NfeD-like domain antibody: mutation log

The target is the NfeD-like C-terminal domain-containing protein from a Chloroflexota bacterium.

Target sequence: MLRQAESSESFSLQDMVGSTGRVSVAIPANKFGTVMISFAGASHNMTATADDEIAAGKQVKVVSVAGTNLVVTPTSVATNEGARSDA

Starting antibody, heavy and light chains, each numbered sequentially from its first residue: VH: QVHLVQSGSELKKPGASVKVSCKASGYILDWSTFKWVRQAPGQGLEWMGWILRVIGERAYAQGFTGRFVFSLDTSVDTAFLEISSLKTEDTGIYYCATRDPSGDPGYFNFSGDRIVWGRGTLVTVSS VL: QSVLTQPPSASGTPGQSVNISCSGSSSNIGLYSVYWYQQLPGTAPKLLIYRNDERPSGVPDRFSGSKSDTSASLAISGLRSEDEADYYCATKDDDSEIWLFGGGTKLTVL

Here is the predicted structure of the unmutated complex.
Amino acid sequence: MLRQAESSESFSLQDMVGSTGRVSVAIPANKFGTVMISFAGASHNMTATADDEIAAGKQVKVVSVAGTNLVVTPTSVATNEGARSDA
Amino acid sequence: QVHLVQSGSELKKPGASVKVSCKASGYILDWSTFKWVRQAPGQGLEWMGWILRVIGERAYAQGFTGRFVFSLDTSVDTAFLEISSLKTEDTGIYYCATRDPSGDPGYFNFSGDRIVWGRGTLVTVSS
Amino acid sequence: QSVLTQPPSASGTPGQSVNISCSGSSSNIGLYSVYWYQQLPGTAPKLLIYRNDERPSGVPDRFSGSKSDTSASLAISGLRSEDEADYYCATKDDDSEIWLFGGGTKLTVL
């Protein structure tokens, strides 16, 4: 086991929760596609699923991890805040 | 098996508020959404939007971005729809819906994919 | 706003077949899977078809779905009196990331 790489500086898939990216292969509802996620200064091509279908090219956020796969949701959805100002 | 139990009928006056509940029993995935649908008397179905169980992220269809608020209490697996400043045109049946993962804990096995619905909550807004 | 258009009514006699159409656009049916819902009088909607042509467990194979370009169709063969209901198509809208329902089709079995 590479102790230095795995014990002190490695990151789990769970650490990717909250990261953003873009769908590269469309995600059917509760089936698999792929996403390109920006995390720790690098791009990661990951298998992903979602509760609803997400087309290729859509921006997404990682909301959970399911086994070795990411769970994502679109980041471009409308919110109830309507007139929310940017901070 | 997933079952959704919705709160009972509501009779309200214009300007009041109402909070409809949708309690889930059975196994649901952490990343499932609770979806809300309105049906006005004699009319078709309208998607209102959804709330994502795992982090409370919400999306509202156009026309539902003001007085309509989705919320969750994950301690009792209950989704809520609040409607403020009620208008007579808010009269209708309000349904919740969610995914039943067919009892297989493997979220990678999507055979038998199902959407289950609550029985609906009639909200009547009348002077 | 994107719209899914269905005929307001359809009819047939027991044992016949009927098709219910759903017309949309490249931003909805042309891009996303189509779902069909059955609503019996006085009840909540029930999922009948998902992913264009797949049936949930418990839905008889006389119900079938299809999709071509920006249109979808629900076919019901061997009509029975219990099929008398409202039928709705649904799909995702690309612009809003929210689902749409068609206006619904009232099926009468004569």

Every structure and every binding outcome described here was computed, not measured in the laboratory.

1. The first candidate carried three mutations to the starting antibody. Heavy K35N, in CDR-H1, replaced a lysine that formed salt bridges with target D51 and D52. Heavy I55W, in CDR-H2, replaced an isoleucine resting against V63. Light E97Y, in CDR-L3, replaced a glutamate that bridged to K58 and also touched P74 and V77. Tried together, they made binding to the target drop, per the model. N35 had no lasting contact, while W55 reached G18, K61 and V63, and Y97 kept only K58 and P74. The likely reason is lost charge pairing, since neither asparagine nor tyrosine carries a charge to match these partners. The starting antibody remained the current lead.

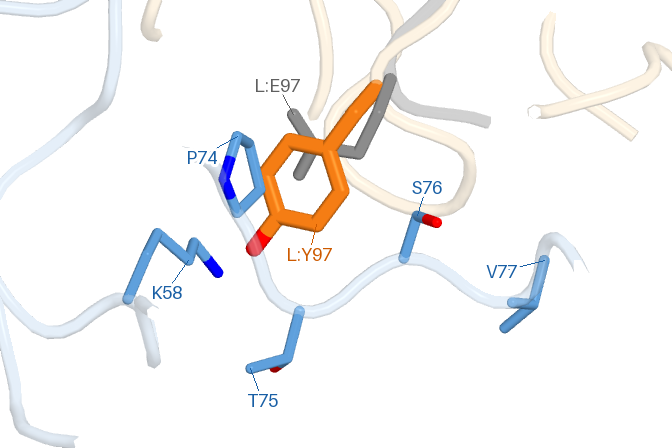
Close-up of light E97Y, with the old side chain in gray, the new one in orange and target residues K58, P74, T75, S76 and V77 in blue. In every panel, a dashed line is a polar contact in that particular model; a bond that most other predictions lack is treated as absent in the text.

2. The next candidate combined heavy R58L, heavy F108V and light Y32L. R58, in CDR-H2, only grazed V77 and A78. F108, in CDR-H3, lay against F32, A66 and N69, and light Y32, in CDR-L1, against E53 and A55. With these mutations, the predicted hold of the binder on the target was essentially unchanged. L58 now met N80, V108 kept only a faint contact with F32, and L32 still touched E53. The aromatic rings at 108 and 32 were perhaps not essential here, though small effects could have cancelled. The current lead stayed as it was.

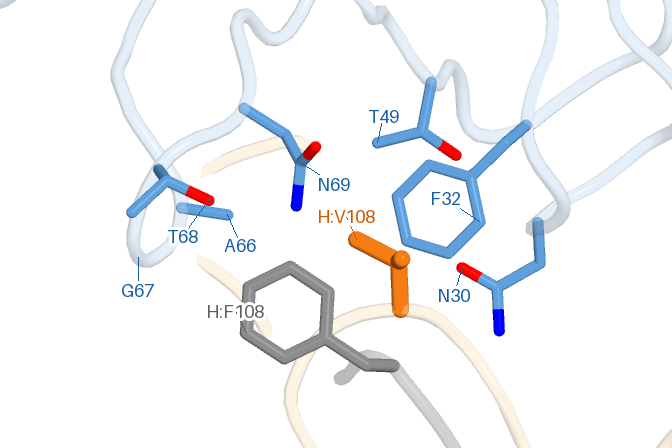
Close-up of heavy F108V, with target residues N30, F32, T49, A66, G67, T68 and N69.

3. Two CDR-H3 mutations, heavy F108L and heavy F110P, were paired with light S96T in CDR-L3. F108 had the contacts just described, F110 lay against N30, K31 and F32, and S96 had no steady contact. When the three were introduced into the current lead, predicted binding was left essentially unchanged. L108 brushed N30 and F32, P110 kept only N30, and T96 stayed clear of the target. The smaller side chains gave up contact area at no visible cost, so this aromatic patch probably contributed little. The lead did not change.

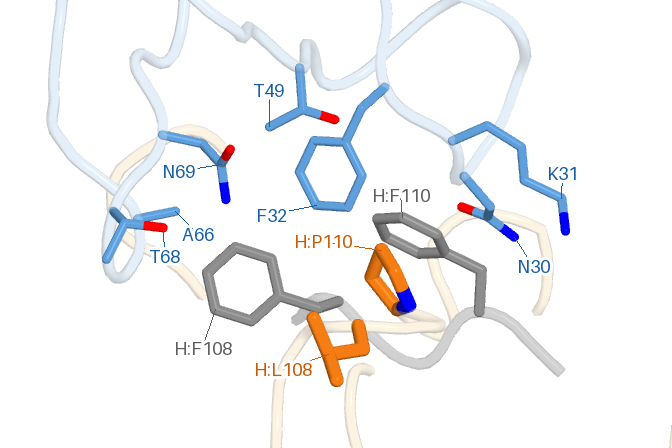
Close-up of heavy F108L and heavy F110P, with target residues N30, K31, F32, T49, A66, T68 and N69.

4. This candidate held heavy S32A, heavy L52R and light Y32Q. S32, in CDR-H1, made slight contact with D51. L52, in CDR-H2, sat against V63 and T73, and light Y32 against E53 and A55. The grip of this variant on the target was predicted to loosen severely. The model did not settle on a reliable bound arrangement, so no new contacts can be described. A charged arginine in place of leucine beside V63 is a plausible cause, but the three mutations were not separated. The starting antibody was kept as the lead.

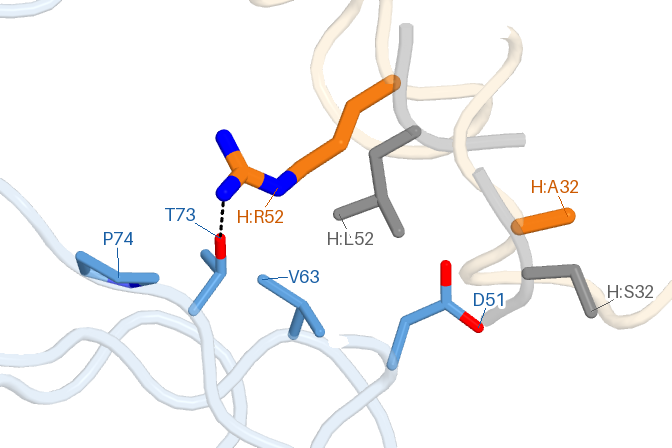
Close-up of heavy L52R and heavy S32A, with target residues D51, V63, T73 and P74.

5. Light K92I was a single mutation in CDR-L3. The lysine side chain hydrogen-bonded to the backbone of E53. The K92I variant's engagement with the target likely intensified, a plain improvement in the prediction. I92 gave up the hydrogen bond and rested against E53 instead, while heavy F108 lost its contact with A66. The contacts alone do not account for the gain; one possibility is that an uncharged side chain was easier to bury than lysine. This candidate became the current lead, so I92 was carried forward.

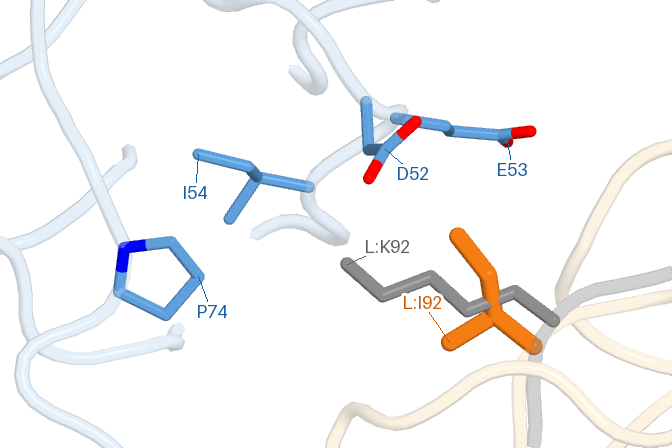
Close-up of light K92I, with target residues D52, E53, I54 and P74.

6. Heavy L29R, heavy I55T and light E97N were added to that lead. L29, in CDR-H1, barely met N30. I55 lay against V63, and E97 bridged to K58 while touching P74. As for these three on this binder, the model had it binding the target more tightly, by a plain margin. R29 hydrogen-bonded to N30, T55 kept V63, and N97 hydrogen-bonded to K58 and S76 while still touching P74. Heavy W31 also gained D51 and S64, and heavy R99 gained a salt bridge with D52. The added polar contacts may have helped, but no single mutation can be credited. All three joined the current lead.

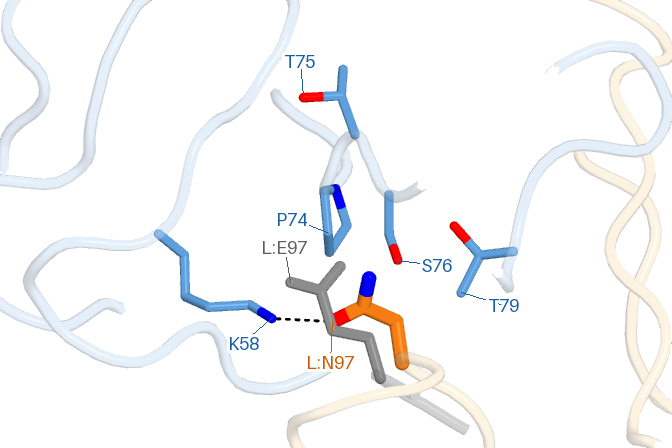
Close-up of light E97N, with target residues K58, P74, T75, S76 and T79.

7. Heavy W31I, heavy T33Y and heavy R58K were placed on the new lead. W31, in CDR-H1, covered T49, A50, D51, S64 and V71. T33 hydrogen-bonded to D51 through both backbone and side chain, and R58 bridged to E81. Tried together, they made binding to the target drop, per the model. The pose shifted: I31 kept only V71, Y33 touched D51 and hydrogen-bonded to T73, and K58 merely grazed S76. Heavy K35 lost its bridge to D51, and L52 and T55 both lost V63. Isoleucine probably covered less surface than tryptophan, though the larger Y33 may have contributed. The lead was retained.

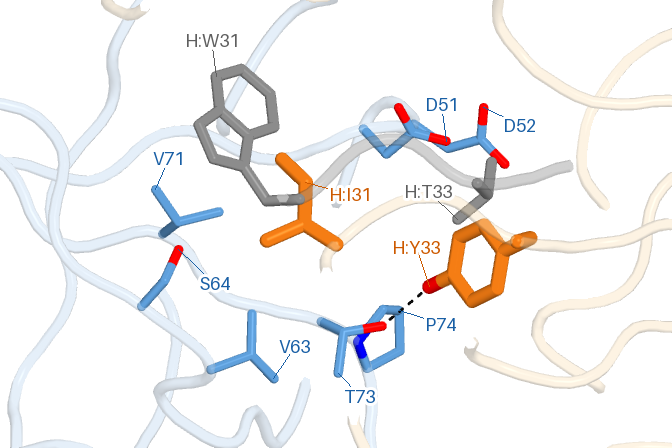
Close-up of heavy W31I and heavy T33Y, with target residues D51, D52, V63, S64, V71, T73 and P74.

8. Light D53N, in CDR-L2, was tested alone. D53 had no steady contact with the target. With D53N, the predicted hold of the binder on the target was essentially unchanged. N53 made no steady contact either, although the pose shifted and heavy W31 lost S64. A residue this detached from the target probably had little influence, charged or not. The current lead stood.

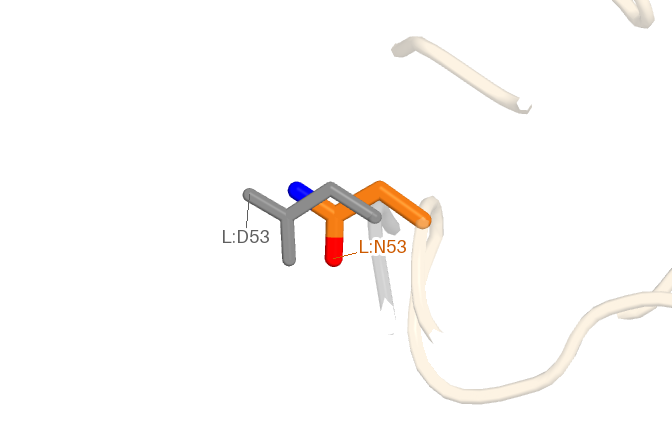
Close-up of light D53N, where no target residue is close enough to be drawn.

9. Heavy W31R, heavy L52Q and light S96R came next. W31 had the broad contacts listed in paragraph 7, L52 lay against V63, and S96 barely met A78. When these were introduced into the current lead, predicted binding was left essentially unchanged. In a shifted pose, R31 kept only V71, Q52 touched V63 and T73, and R96 had no steady contact. Light R51 lost K31 and light N97 lost its hydrogen bond to K58, while heavy D30, W50 and E57 gained contacts with S64, P74 and T73 respectively. These gains may have offset the losses. The lead was not replaced.

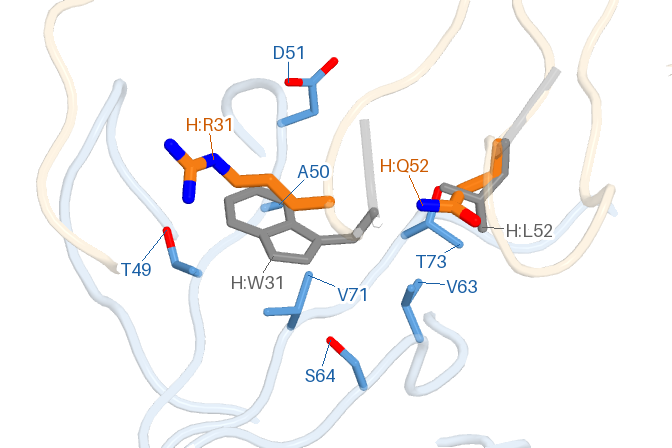
Close-up of heavy W31R and heavy L52Q, with target residues T49, A50, D51, V63, S64, V71 and T73.

10. Heavy R99K, light Y32I and light I92V were combined. R99, in CDR-H3, touched N30, bridged to D51 and D52, and hydrogen-bonded to the backbone of D51. Light Y32 lay against E53, I54 and A55, and I92 against E53. The grip of this variant on the target was predicted to loosen. K99 kept the backbone hydrogen bond and the bridge to D52 but lost the bridge to D51; I32 kept E53 and A55, and V92 barely met D52 and E53. Lysine preserved the charge but not all of arginine's contacts, which may be part of the reason. The lead stayed in place.

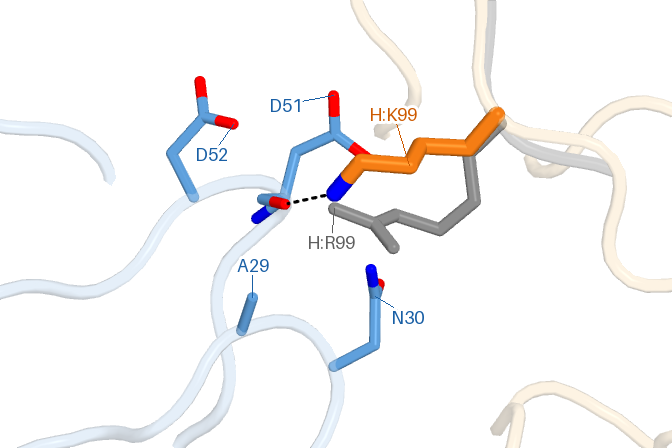
Close-up of heavy R99K, with target residues A29, N30, D51 and D52.

11. Heavy W31M, light Y32H and light D94E were tried on the same lead. W31 and Y32 had the contacts already given. D94, in CDR-L3, bridged to K58 and also hydrogen-bonded to it through its backbone. The variant's engagement with the target likely remained steady. M31 met N30, T49, A50 and V71, H32 hydrogen-bonded to E53, and E94 preserved every contact of D94. Heavy R29 gained a salt bridge with D51. Keeping the acid at 94 and a sizeable nonpolar side chain at 31 probably limited the disturbance. The lead was unchanged.

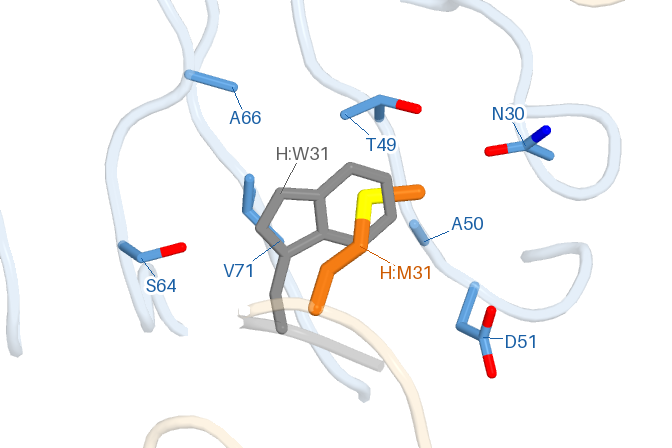
Close-up of heavy W31M, with target residues N30, T49, A50, D51, S64, A66 and V71.

12. Heavy K35L, heavy V54P and light W99L formed the next candidate. K35 bridged to D51 and D52. V54, in CDR-H2, rested against V63, and W99, in CDR-L3, touched and hydrogen-bonded to D52. As for these three on this binder, the model had it binding the target far more loosely. No trustworthy bound arrangement emerged, so the new contacts are unknown. Leucine cannot pair with acidic residues, which may explain part of the loss, but the share of each mutation is unresolved. The lead was kept.

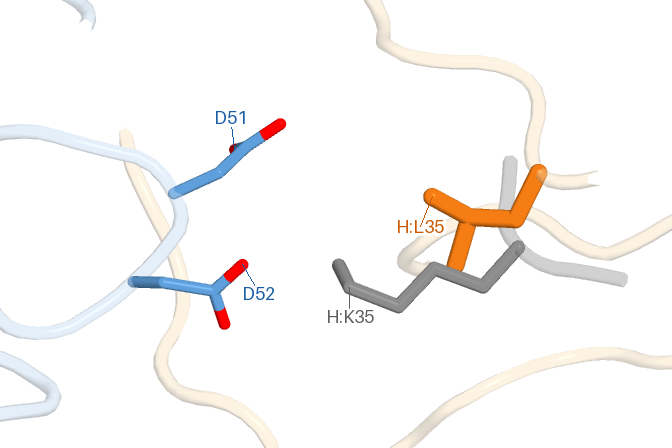
Close-up of heavy K35L, with target residues D51 and D52.

13. Heavy E57D, heavy F108L and light I98V were introduced together. E57, in CDR-H2, bridged to K61. In this lead F108 had no steady target contact, nor did I98 in CDR-L3. Tried together, they made binding to the target rise plainly, per the model. D57 kept the bridge to K61, L108 settled against F32, V98 remained without contact, and light R51 gained a hydrogen bond to the backbone of A29. The nonpolar contact with F32 may have helped, but the gain cannot be assigned to one mutation. This candidate became the current lead, with all three carried forward.

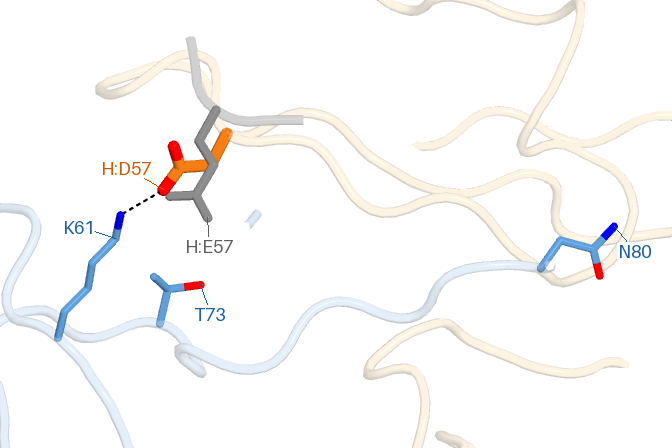
Close-up of heavy E57D, with target residues K61, T73 and N80.

14. Heavy W31S, heavy W50Y and light R51T followed. W31 covered the same five target residues as before, and W50, in CDR-H2, barely met T73. R51, in CDR-L2, hydrogen-bonded to the backbone of A29 and lay against K31 despite their like charges. With these mutations, the predicted hold of the binder on the target loosened. The pose shifted, S31 kept only V71, Y50 grazed T73 and P74, and T51 had no steady contact. Two small side chains probably left too much surface uncovered. The lead stayed.

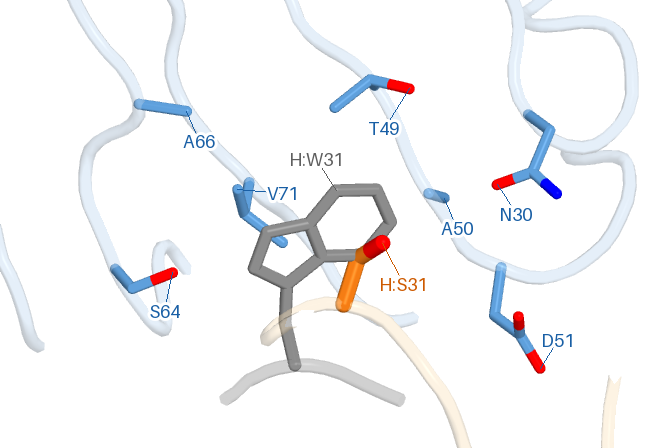
Close-up of heavy W31S, with target residues N30, T49, A50, D51, S64, A66 and V71.

15. Heavy R58L, heavy D104E and heavy L108W were combined. R58 had no steady contact in this lead, D104, in CDR-H3, hydrogen-bonded to N30, and L108 lay against F32. When they were introduced into the current lead, predicted binding was left essentially unchanged. L58 grazed V77, A78 and N80, E104 lost N30, and W108 spread over N30, F32, T49 and A66. The larger aromatic contact may have balanced the lost hydrogen bond. The lead was not replaced.

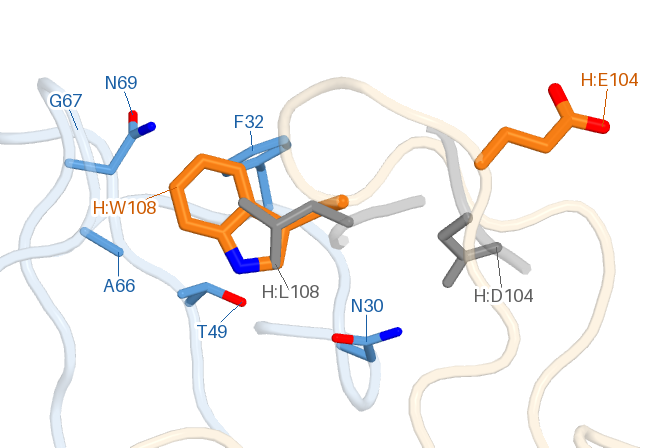
Close-up of heavy L108W and heavy D104E, with target residues N30, F32, T49, A66, G67 and N69.

16. Heavy N109S, light Y35T and light D94H were tested together. N109, in CDR-H3, had no steady contact, and Y35, in CDR-L1, barely met A29. D94 bridged to K58 and hydrogen-bonded to it through its backbone. The grip of this variant on the target was predicted to loosen. H94 kept the backbone hydrogen bond but not the salt bridge, S109 and T35 made no steady contact, and in a shifted pose W31 exchanged S64 for a hydrogen bond to N30. Histidine cannot supply the negative charge that K58 had faced, a likely contributor. The lead again stayed as it was.

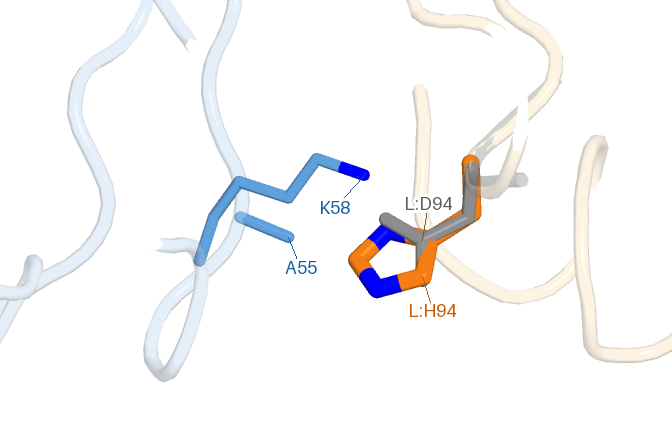
Close-up of light D94H, with target residues A55 and K58.

The overall best was the candidate from paragraph 13, predicted to bind far better than the starting antibody. It carried heavy L29R, I55T, E57D and F108L, and light K92I, E97N and I98V.

Final heavy and light chains: VH: QVHLVQSGSELKKPGASVKVSCKASGYIRDWSTFKWVRQAPGQGLEWMGWILRVTGDRAYAQGFTGRFVFSLDTSVDTAFLEISSLKTEDTGIYYCATRDPSGDPGYLNFSGDRIVWGRGTLVTVSS VL: QSVLTQPPSASGTPGQSVNISCSGSSSNIGLYSVYWYQQLPGTAPKLLIYRNDERPSGVPDRFSGSKSDTSASLAISGLRSEDEADYYCATIDDDSNVWLFGGGTKLTVL

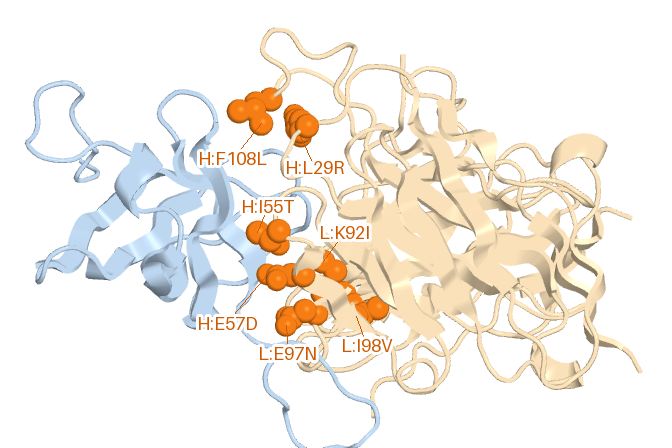
The whole final complex, with the target in pale blue, the binder in pale orange and the side chains that differ from the start as orange spheres.

What this target wants from a binder

The predictions favor positive charge facing target D51 and D52. Heavy K35 and R99 supplied it, and every candidate that changed either one fell, though always alongside other mutations. Target K58 and K61 called for the opposite: an acid at light 94, where glutamate was tolerated and histidine appeared in a weaker candidate, and an acid at heavy 57. At light 97, polar asparagine belonged to an improved candidate and tyrosine to a weaker one.

Around target V63, the predictions favor modest, uncharged side chains at heavy 52, 54 and 55. Glutamine at 52 was tolerated, whereas arginine there and proline at 54 each appeared in a candidate that failed badly. The clearest single lesson is light 92, where isoleucine alone improved on lysine beside E53.

Heavy 31 did best with reach: methionine and arginine held steady, while isoleucine and serine appeared in weaker candidates. Heavy 108 was forgiving, accepting valine, leucine or tryptophan near F32. Above all, the predictions advise against giving up the charges that face D51, D52 and K58, and against placing a charge beside V63.